Engineer: The target is an mRNA interferase from a Gammaproteobacteria bacterium, possibly just one domain of it.

Target: MVENAISQQLDYGGIYLVRFDPAKGAEVGKQRPAIVLQSSSMLKAGVPTVLVCPLTSQMRPELEIIRVEIPSRDSLAQCSYAMVEHIRSISVRRITHRKLAQISQTEHSQLRDKVLIVMGFDV

Starting minibinder: SRRLERRFLRLARRFSRRFYGLSPENAERVAESLRQLDFFLGFVLNARQVHGRRSPRAARLIRRIIRAFLEWRAS

This is the structural model for those sequences.
């Protein structure tokens, strides 16, 4: 019920502040911006968990092949990098209501390509 | 092929209704969106993590959905 309302307010490709704690093992840290990668139809359906891709401001050149650069814009204050290898489903209760920014079509295409690379590594 | 497409969409609707508890209307909307590769990838990644790890039945249906998608796209 509360989760339904949260999901229905989220935008596919929207960047939101997400609380990832408590962290487990090699998981990403406490609170970070993240891209919502759940389709609009699933968001409108009010699903309680959604796929997100966390961002980091830390550039690591050796990981560029699986990173997508997201320049600062709107309320996203720092140039950031989408960590495709850390894509995960989270409870929508961890997602704030305030949208920081939106990925571009180019960034969306780059994310798709990087997801395909990471899925091949996981197989 | 329209036959392979219909099979893919049917499996996607079944998963959405059984494991996400979606209404028939929402399950249809979700299935239609999965024609797009980006949404398909997001769907299977979420389904595997949320349902596939906990249910052998969910895992099997996810594999069938992936196979049906690939067969449809190859046709």
């Amino acid at each position: 019920m509360v989760e339904n309302a949260i999901s229905q307010q989220l935008d596919y490709g929207g960047i939101y502040l997400v609380r990832f704690d408590p962290a487990k093992g090699a998981e990403v840290g406490k609170q970070r911006p993240a891209i919502v990668l759940q389709s609009s139809s699933m968001l409108k359906a009010g699903v309680p968990t959604v796929l997100v891709c966390p961002l980091t401001s830390q550039m690591r050149p050796e990981l560029e092949i699986i990173r997508v650069e997201i320049p600062s814009r709107d309320s996203l204050a720092q140039c950031s990098y989408a960590m495709v290898e850390h894509i995960r489903s989270i409870s929508v209760r961890r997602i704030t209501h305030r949208k920081l920014a939106q990925i571009s079509q180019t960034e969306h295409s780059q994310l798709r390509d990087k997801v395909l690379i990471v899925m091949g590594f996981d197989v | 092929s329209r036959r392979l497409e219909r099979r893919f969409l049917r499996l996607a609707r079944r998963f959405s209704r059984r494991f996400y508890g979606l209404s028939p209307e929402n399950a249809e909307r979700v299935a239609e969106s999965l024609r797009q590769l980006d949404f398909f990838l997001g769907f299977v990644l979420n389904a595997r993590q949320v349902h596939g790890r906990r249910s052998p039945r969910a895992a099997r249906l996810i594999r069938r959905i992936i196979r049906a998608f690939l067969e449809w796209r190859a046709s």

Where does the binder sit?

Analyst: Mostly its third helix lies across the target's L51, R88 and S89 and a helix bearing R112, V115 and M119. Earlier binder segments cover target S41, M42 and A45. All structures and changes in binding here are predicted, not measured.

Engineer: The first mutant is L4R+N26D+V50E. Binder L4 has no steady contact, N26 rests on target A45, and V50 grazes target T49 and S89. What happens?

Analyst: It is predicted to bind more weakly than the start, which remains the running best. No reliable pose emerges, so the contacts cannot say which new charge matters.

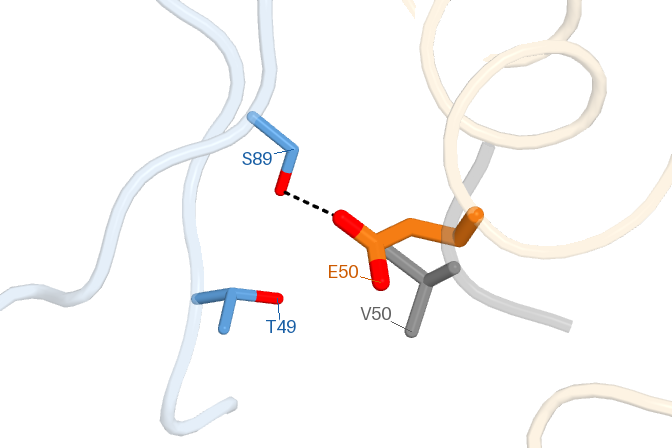
V50E is shown near target T49 and S89, with the old side chain gray, the new one orange and target residues blue. Only one of the repeated predictions is pictured each time, with dashes for its possible hydrogen bonds; a bond that most other predictions lack is treated as absent in the text.

Engineer: What about D38N+L41D+Q49I? D38 hydrogen-bonds to target H108 and forms a salt bridge with R112. L41 lies against target V115, L116 and M119, and Q49 meets target R88 and bonds to the S89 backbone.

Analyst: These edits are expected to reduce affinity, and the pose is uncertain. Removing a salt-bridging charge and putting a carboxylate against a hydrophobic patch are both plausible costs.

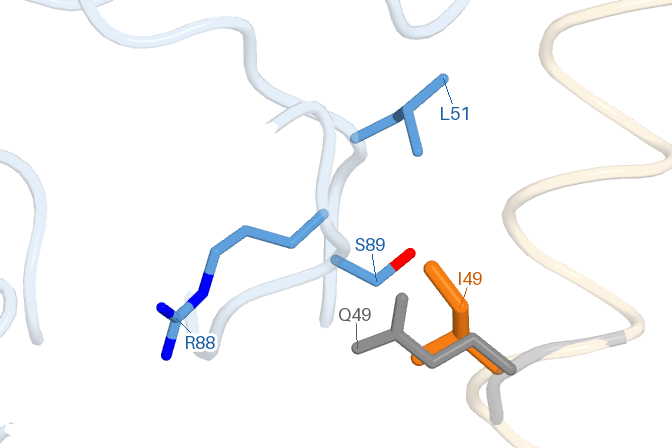
Q49I is overlaid on the earlier pose beside target L51, R88 and S89.

Engineer: And D38M+Q49M, replacing those same polar partners of target R112 and S89?

Analyst: The pair is predicted to be damaging, with no dependable placement. Methionine cannot reproduce the salt bridge or the backbone hydrogen bond, though either edit could be responsible.

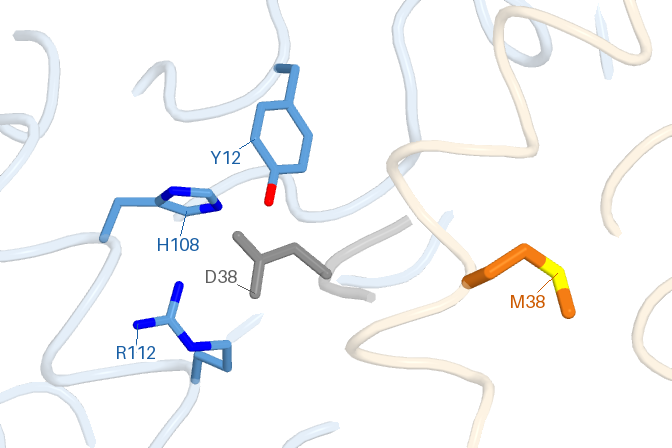
D38M is superimposed on the earlier pose near target Y12, H108 and R112.

Engineer: How does S33T+D38W+V50H fare? S33 hydrogen-bonds to target S41, D38 pairs with target R112, and binder V50 skims target T49 and S89.

Analyst: Weaker binding is predicted, and the model settles on no clear pose. Every mutant lacking D38 has fallen behind, suggesting its charge helps, but it never changes alone.

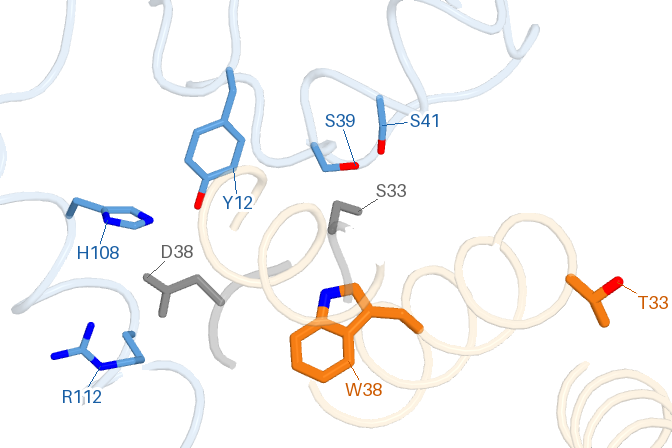
D38W and S33T are laid over the earlier pose with target Y12, S39, S41, H108 and R112.

Engineer: Take R29N+V30L+L45Y. R29 brushes target S41, V30 sits on target S41 and M42, and L45 contacts target L51.

Analyst: This is expected to reduce affinity, so the start stays the running best. Larger side chains at 30 and 45 may crowd the interface, but without a trustworthy pose that is conjecture.

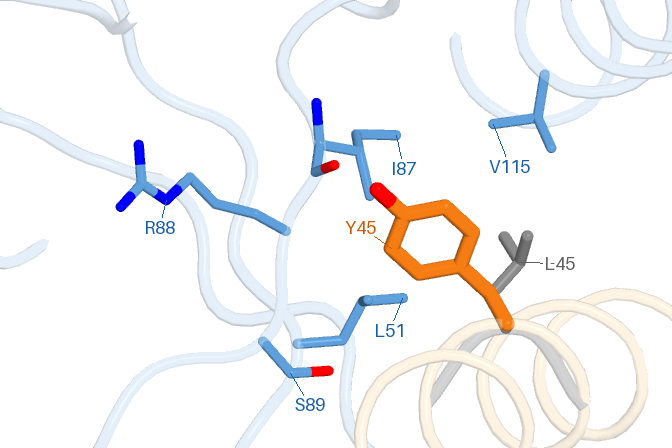
L45Y is placed on the earlier pose among target L51, I87, R88, S89 and V115.

Engineer: What of N46H+V50E? N46 touches target Q38 and hydrogen-bonds to S89, while binder V50 only just reaches target T49 and S89.

Analyst: It is predicted to bind more tightly and becomes the running best. H46 nestles against target Q38, T49, V50 and L51, bonding to the backbone and side chain of T49. E50 hydrogen-bonds to target T49 and S89. These gains probably outweigh the loss of binder D38's bond to target H108. V50E also appeared in the first mutant, so its company evidently matters.

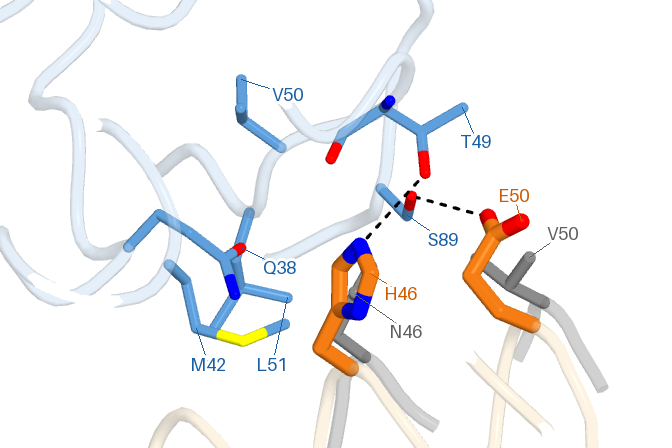
N46H and V50E are shown with target Q38, M42, T49, V50, L51 and S89.

Engineer: On that background comes A12V+R29T+G42Y. A12 has no stable contact, R29 skims target S41, and G42 hardly reaches target L37 and L51.

Analyst: This is expected to enhance affinity greatly, and all three edits carry forward. Y42 packs against target Y12, L37 and L51, while V12 stays off the target and T29 remains marginal. The ring probably fills hydrophobic space that glycine left empty, though that edit is not isolated.

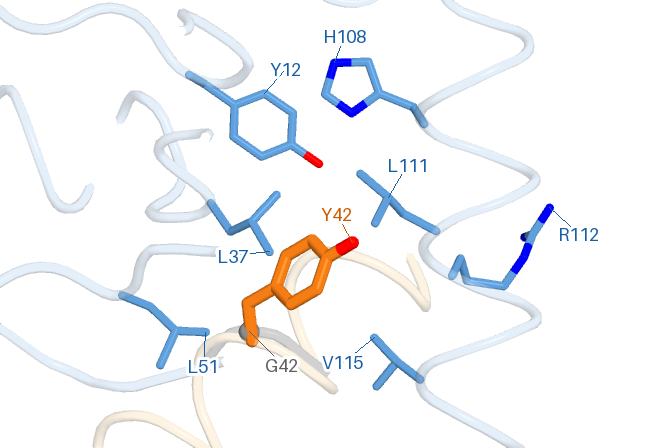
G42Y is shown among target Y12, L37, L51, H108, L111, R112 and V115.

Engineer: And L34A+H51F+L70E? None of those binder residues touches the target consistently.

Analyst: The set is predicted to be advantageous, making it the running best. The new residues form no steady contacts either, although binder Q49 gains a hydrogen bond to the backbone of target I87. The effect may be indirect, and the contacts do not really explain it.

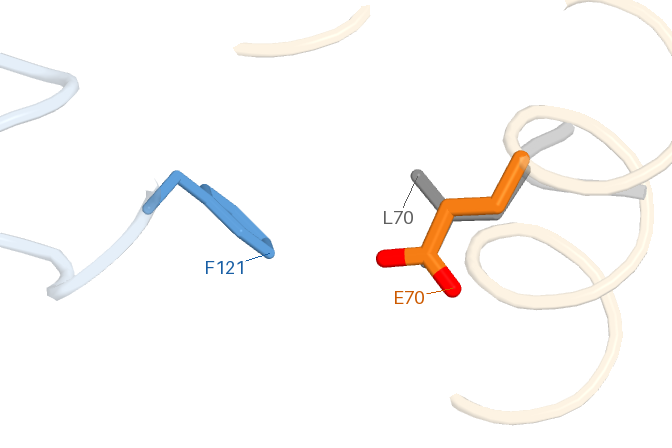
L70E is shown with target F121.

Engineer: What does V30A+H46N do? V30 covers target S41 and M42. H46 fits against target Q38, T49, V50 and L51, and now bonds to S89 as well as T49.

Analyst: It is predicted to bind much more weakly than the running best. A30 scarcely reaches its partners, and N46 keeps only the bond to target S89. Binder E50 loses its own bond to S89, while T29 moves onto target S41. Both smaller side chains give up packing, and histidine may also help position E50.

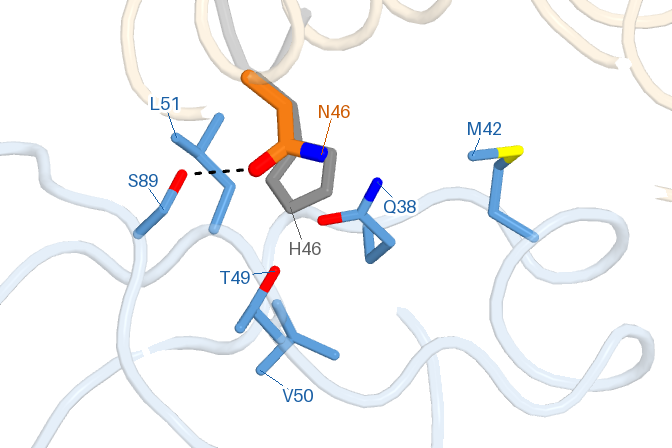
H46N is shown beside target Q38, M42, T49, V50, L51 and S89.

Engineer: Consider F39H+Q49I. F39 lies on target Y12 and S39. Q49 rests on target R88 and S89 and bonds to the I87 and S89 backbones.

Analyst: These are predicted to be tolerated, with no clear gain, so the running best stands. H39 keeps the same partners, while I49 only brushes target L51 and S89. Binder N26 gains a bond to target E3, and binder L41 trades target V115 for R112. Q49's bonds seem dispensable here, unless those shifts compensate.

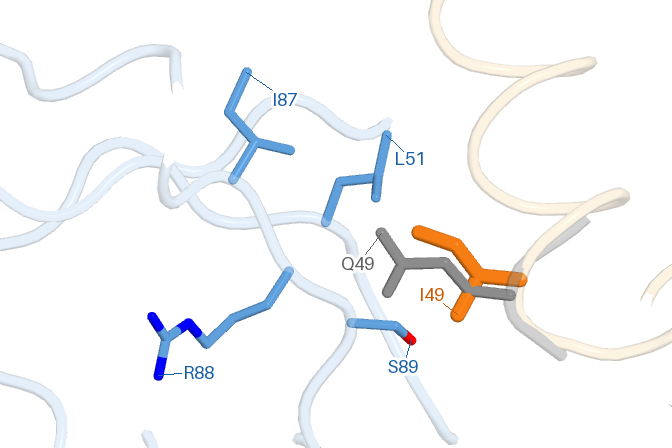
Q49I is shown near target L51, I87, R88 and S89.

Engineer: How about N26L+F43Y+E50R? N26 touches target A45, F43 touches target M42, and E50 hydrogen-bonds to target T49 and S89.

Analyst: A large drop in affinity is expected. L26 and Y43 keep their partners, but R50 shifts to target P48, and binder H46 loses its bond to target S89. The likeliest cause is replacing a carboxylate that accepts hydrogen bonds with a long, positive donor.

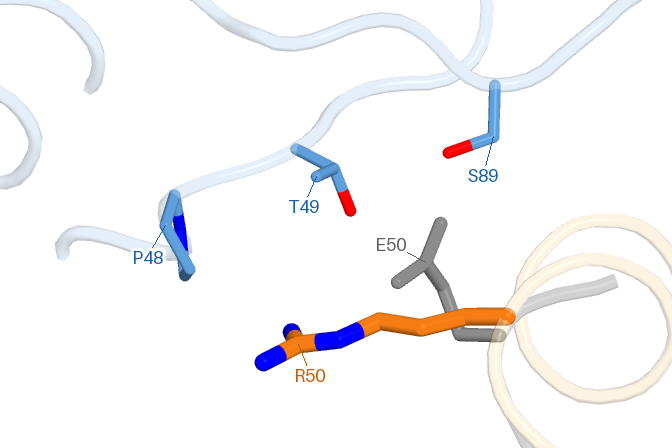
E50R is shown with target P48, T49 and S89.

Engineer: What happens with L22R+F39Y+L45I? L22 contacts target M1 and A45, F39 meets target Y12 and S39, and L45 now touches target L51 and M119.

Analyst: The combination is predicted to be very damaging. R22 leaves target M1 and bonds to the A45 and G46 backbones. Y39 and I45 keep their partners, but binder V30 slips off target S41 and binder H46 off target L51. Arginine's charge or isoleucine's branching near the backbone may disturb how the helices sit.

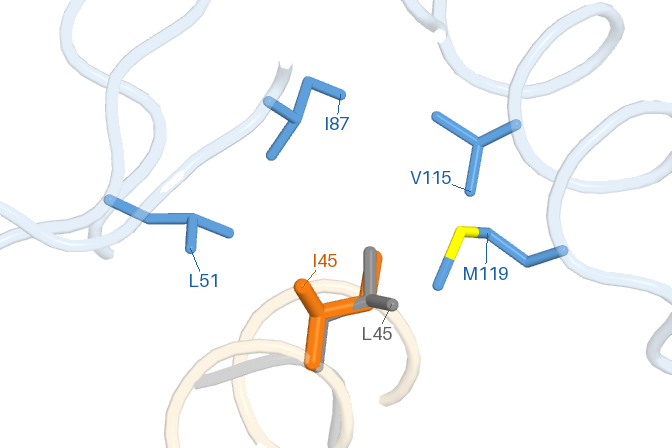
I45, from L45I, is shown among target L51, I87, V115 and M119.

Engineer: And N26K+F39Y+E70A? N26 sits on target A45, F39 on target Y12 and S39, and E70 has no lasting contact.

Analyst: Affinity is expected to stay about the same, and nothing is carried forward. K26 adds a salt bridge to target E3, perhaps too exposed to count for much. Y39 keeps the same partners and A70 stays clear. This suggests the previous loss came from L22R, L45I or both.

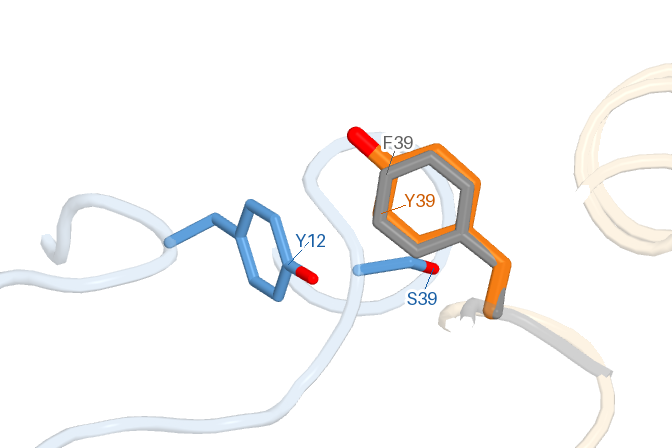
F39Y is shown against target Y12 and S39.

Engineer: Take V30T+Y42M+E50S. V30 lies on target S41 and M42, Y42 on target Y12, L37 and L51, and E50 bonds to target T49 and S89.

Analyst: Far weaker binding is predicted, and no convincing pose is found. Methionine lacks the broad ring, serine has less reach than glutamate, and threonine adds polarity to a packing position. Any of these could contribute.

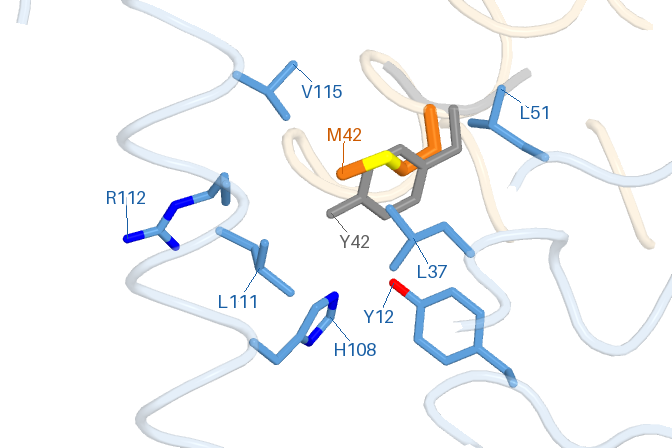
Y42M is shown with target Y12, L37, L51, H108, L111, R112 and V115.

Engineer: What about V30F+L45F+Q49D? V30 meets target S41 and M42, L45 meets target L51 and M119, and Q49 bonds to the target's I87 and S89 backbones.

Analyst: This is expected to reduce affinity sharply, leaving the pose unresolved. The rings may be too bulky, echoing the earlier enlargement of 30 and 45. Aspartate may also sit poorly against the target backbone.

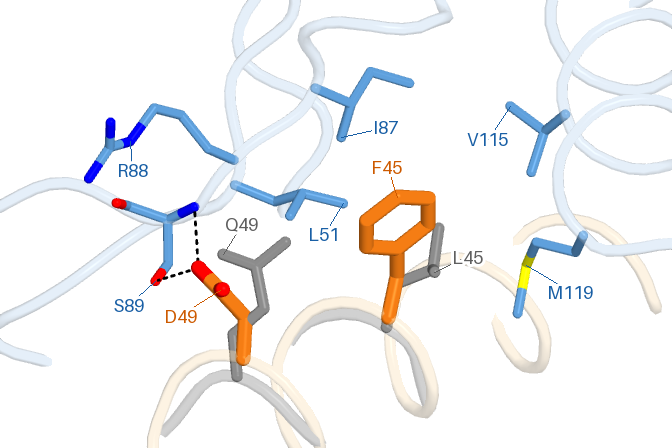
L45F and Q49D are shown among target L51, I87, R88, S89, V115 and M119.

Engineer: How does F39P+E50K do? F39 covers target Y12 and S39, and E50 hydrogen-bonds to target T49 and S89.

Analyst: It is predicted to bind more weakly. P39 retains only target S39, K50 just grazes target T49, and binder Q49 no longer packs against target S89. Proline may distort the helix, and lysine, like arginine, cannot accept glutamate's hydrogen bonds.

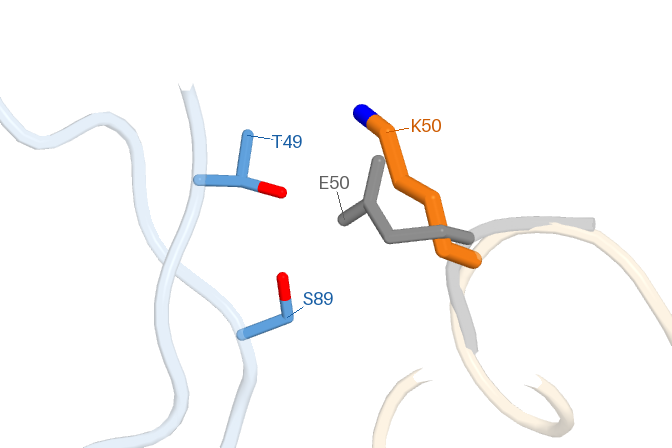
E50K is shown beside target T49 and S89.

Engineer: And F39L+L41I? F39 touches target Y12 and S39, while L41 lies against target V115, L116, M119 and now F121.

Analyst: Both together are predicted to be tolerated, leaving the running best in place. L39 keeps the same partners, and I41 contacts target R112, L116 and F121. Binder Q49 loses its bond to target I87. Hydrophobic coverage probably remains adequate despite the altered shapes.

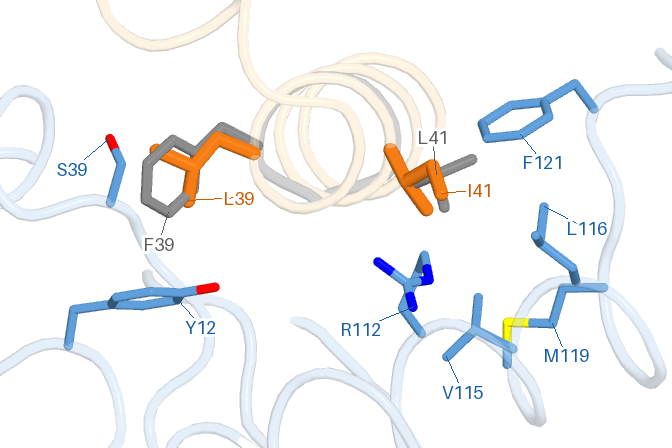
L41I and F39L are shown with target Y12, S39, R112, V115, L116, M119 and F121.

Engineer: Which design is best overall?

Analyst: The one carrying A12V+R29T+L34A+G42Y+N46H+V50E+H51F+L70E. It is predicted to bind much more tightly than the start, with a confidently modelled interface.

Final sequence: SRRLERRFLRLVRRFSRRFYGLSPENAETVAESARQLDFFLYFVLHARQEFGRRSPRAARLIRRIIRAFEEWRAS

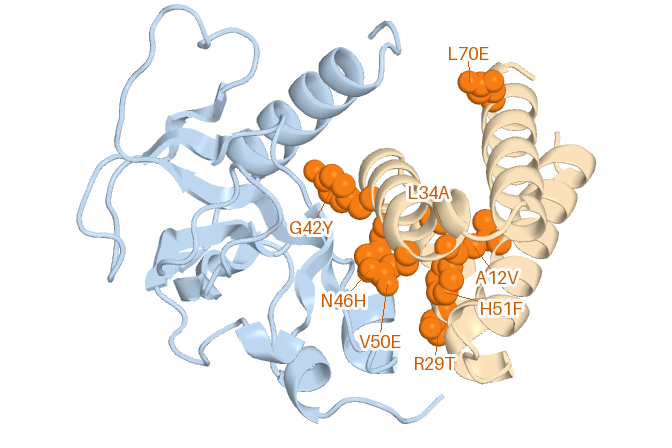
The whole final complex shows the target in pale blue, the binder in pale orange and side chains changed from the start as orange spheres.

Engineer: So what does this target want from a binder?

Analyst: The predictions favor a helix that combines hydrophobic packing with well-placed polar groups. Binder Y42 supplies a large ring against target Y12, L37 and L51. Binder H46 and E50 share hydrogen bonds to target T49 and S89, and binder D38 offers a negative charge to target R112. Leucine or isoleucine suits binder position 41, beside target L116 and F121. Valine at binder 30 and leucine at 45 look best left alone, since every mutant changing either falls behind.

Binder position 39 accepts histidine, tyrosine or leucine, while 26 tolerates lysine and 49 isoleucine. The predictions argue against positive charge at 50, aspartate at 41, proline at 39, bulky rings at 30 or 45, and smaller side chains at 42 or 46. Because the edits always come in groups, each preference is an inference.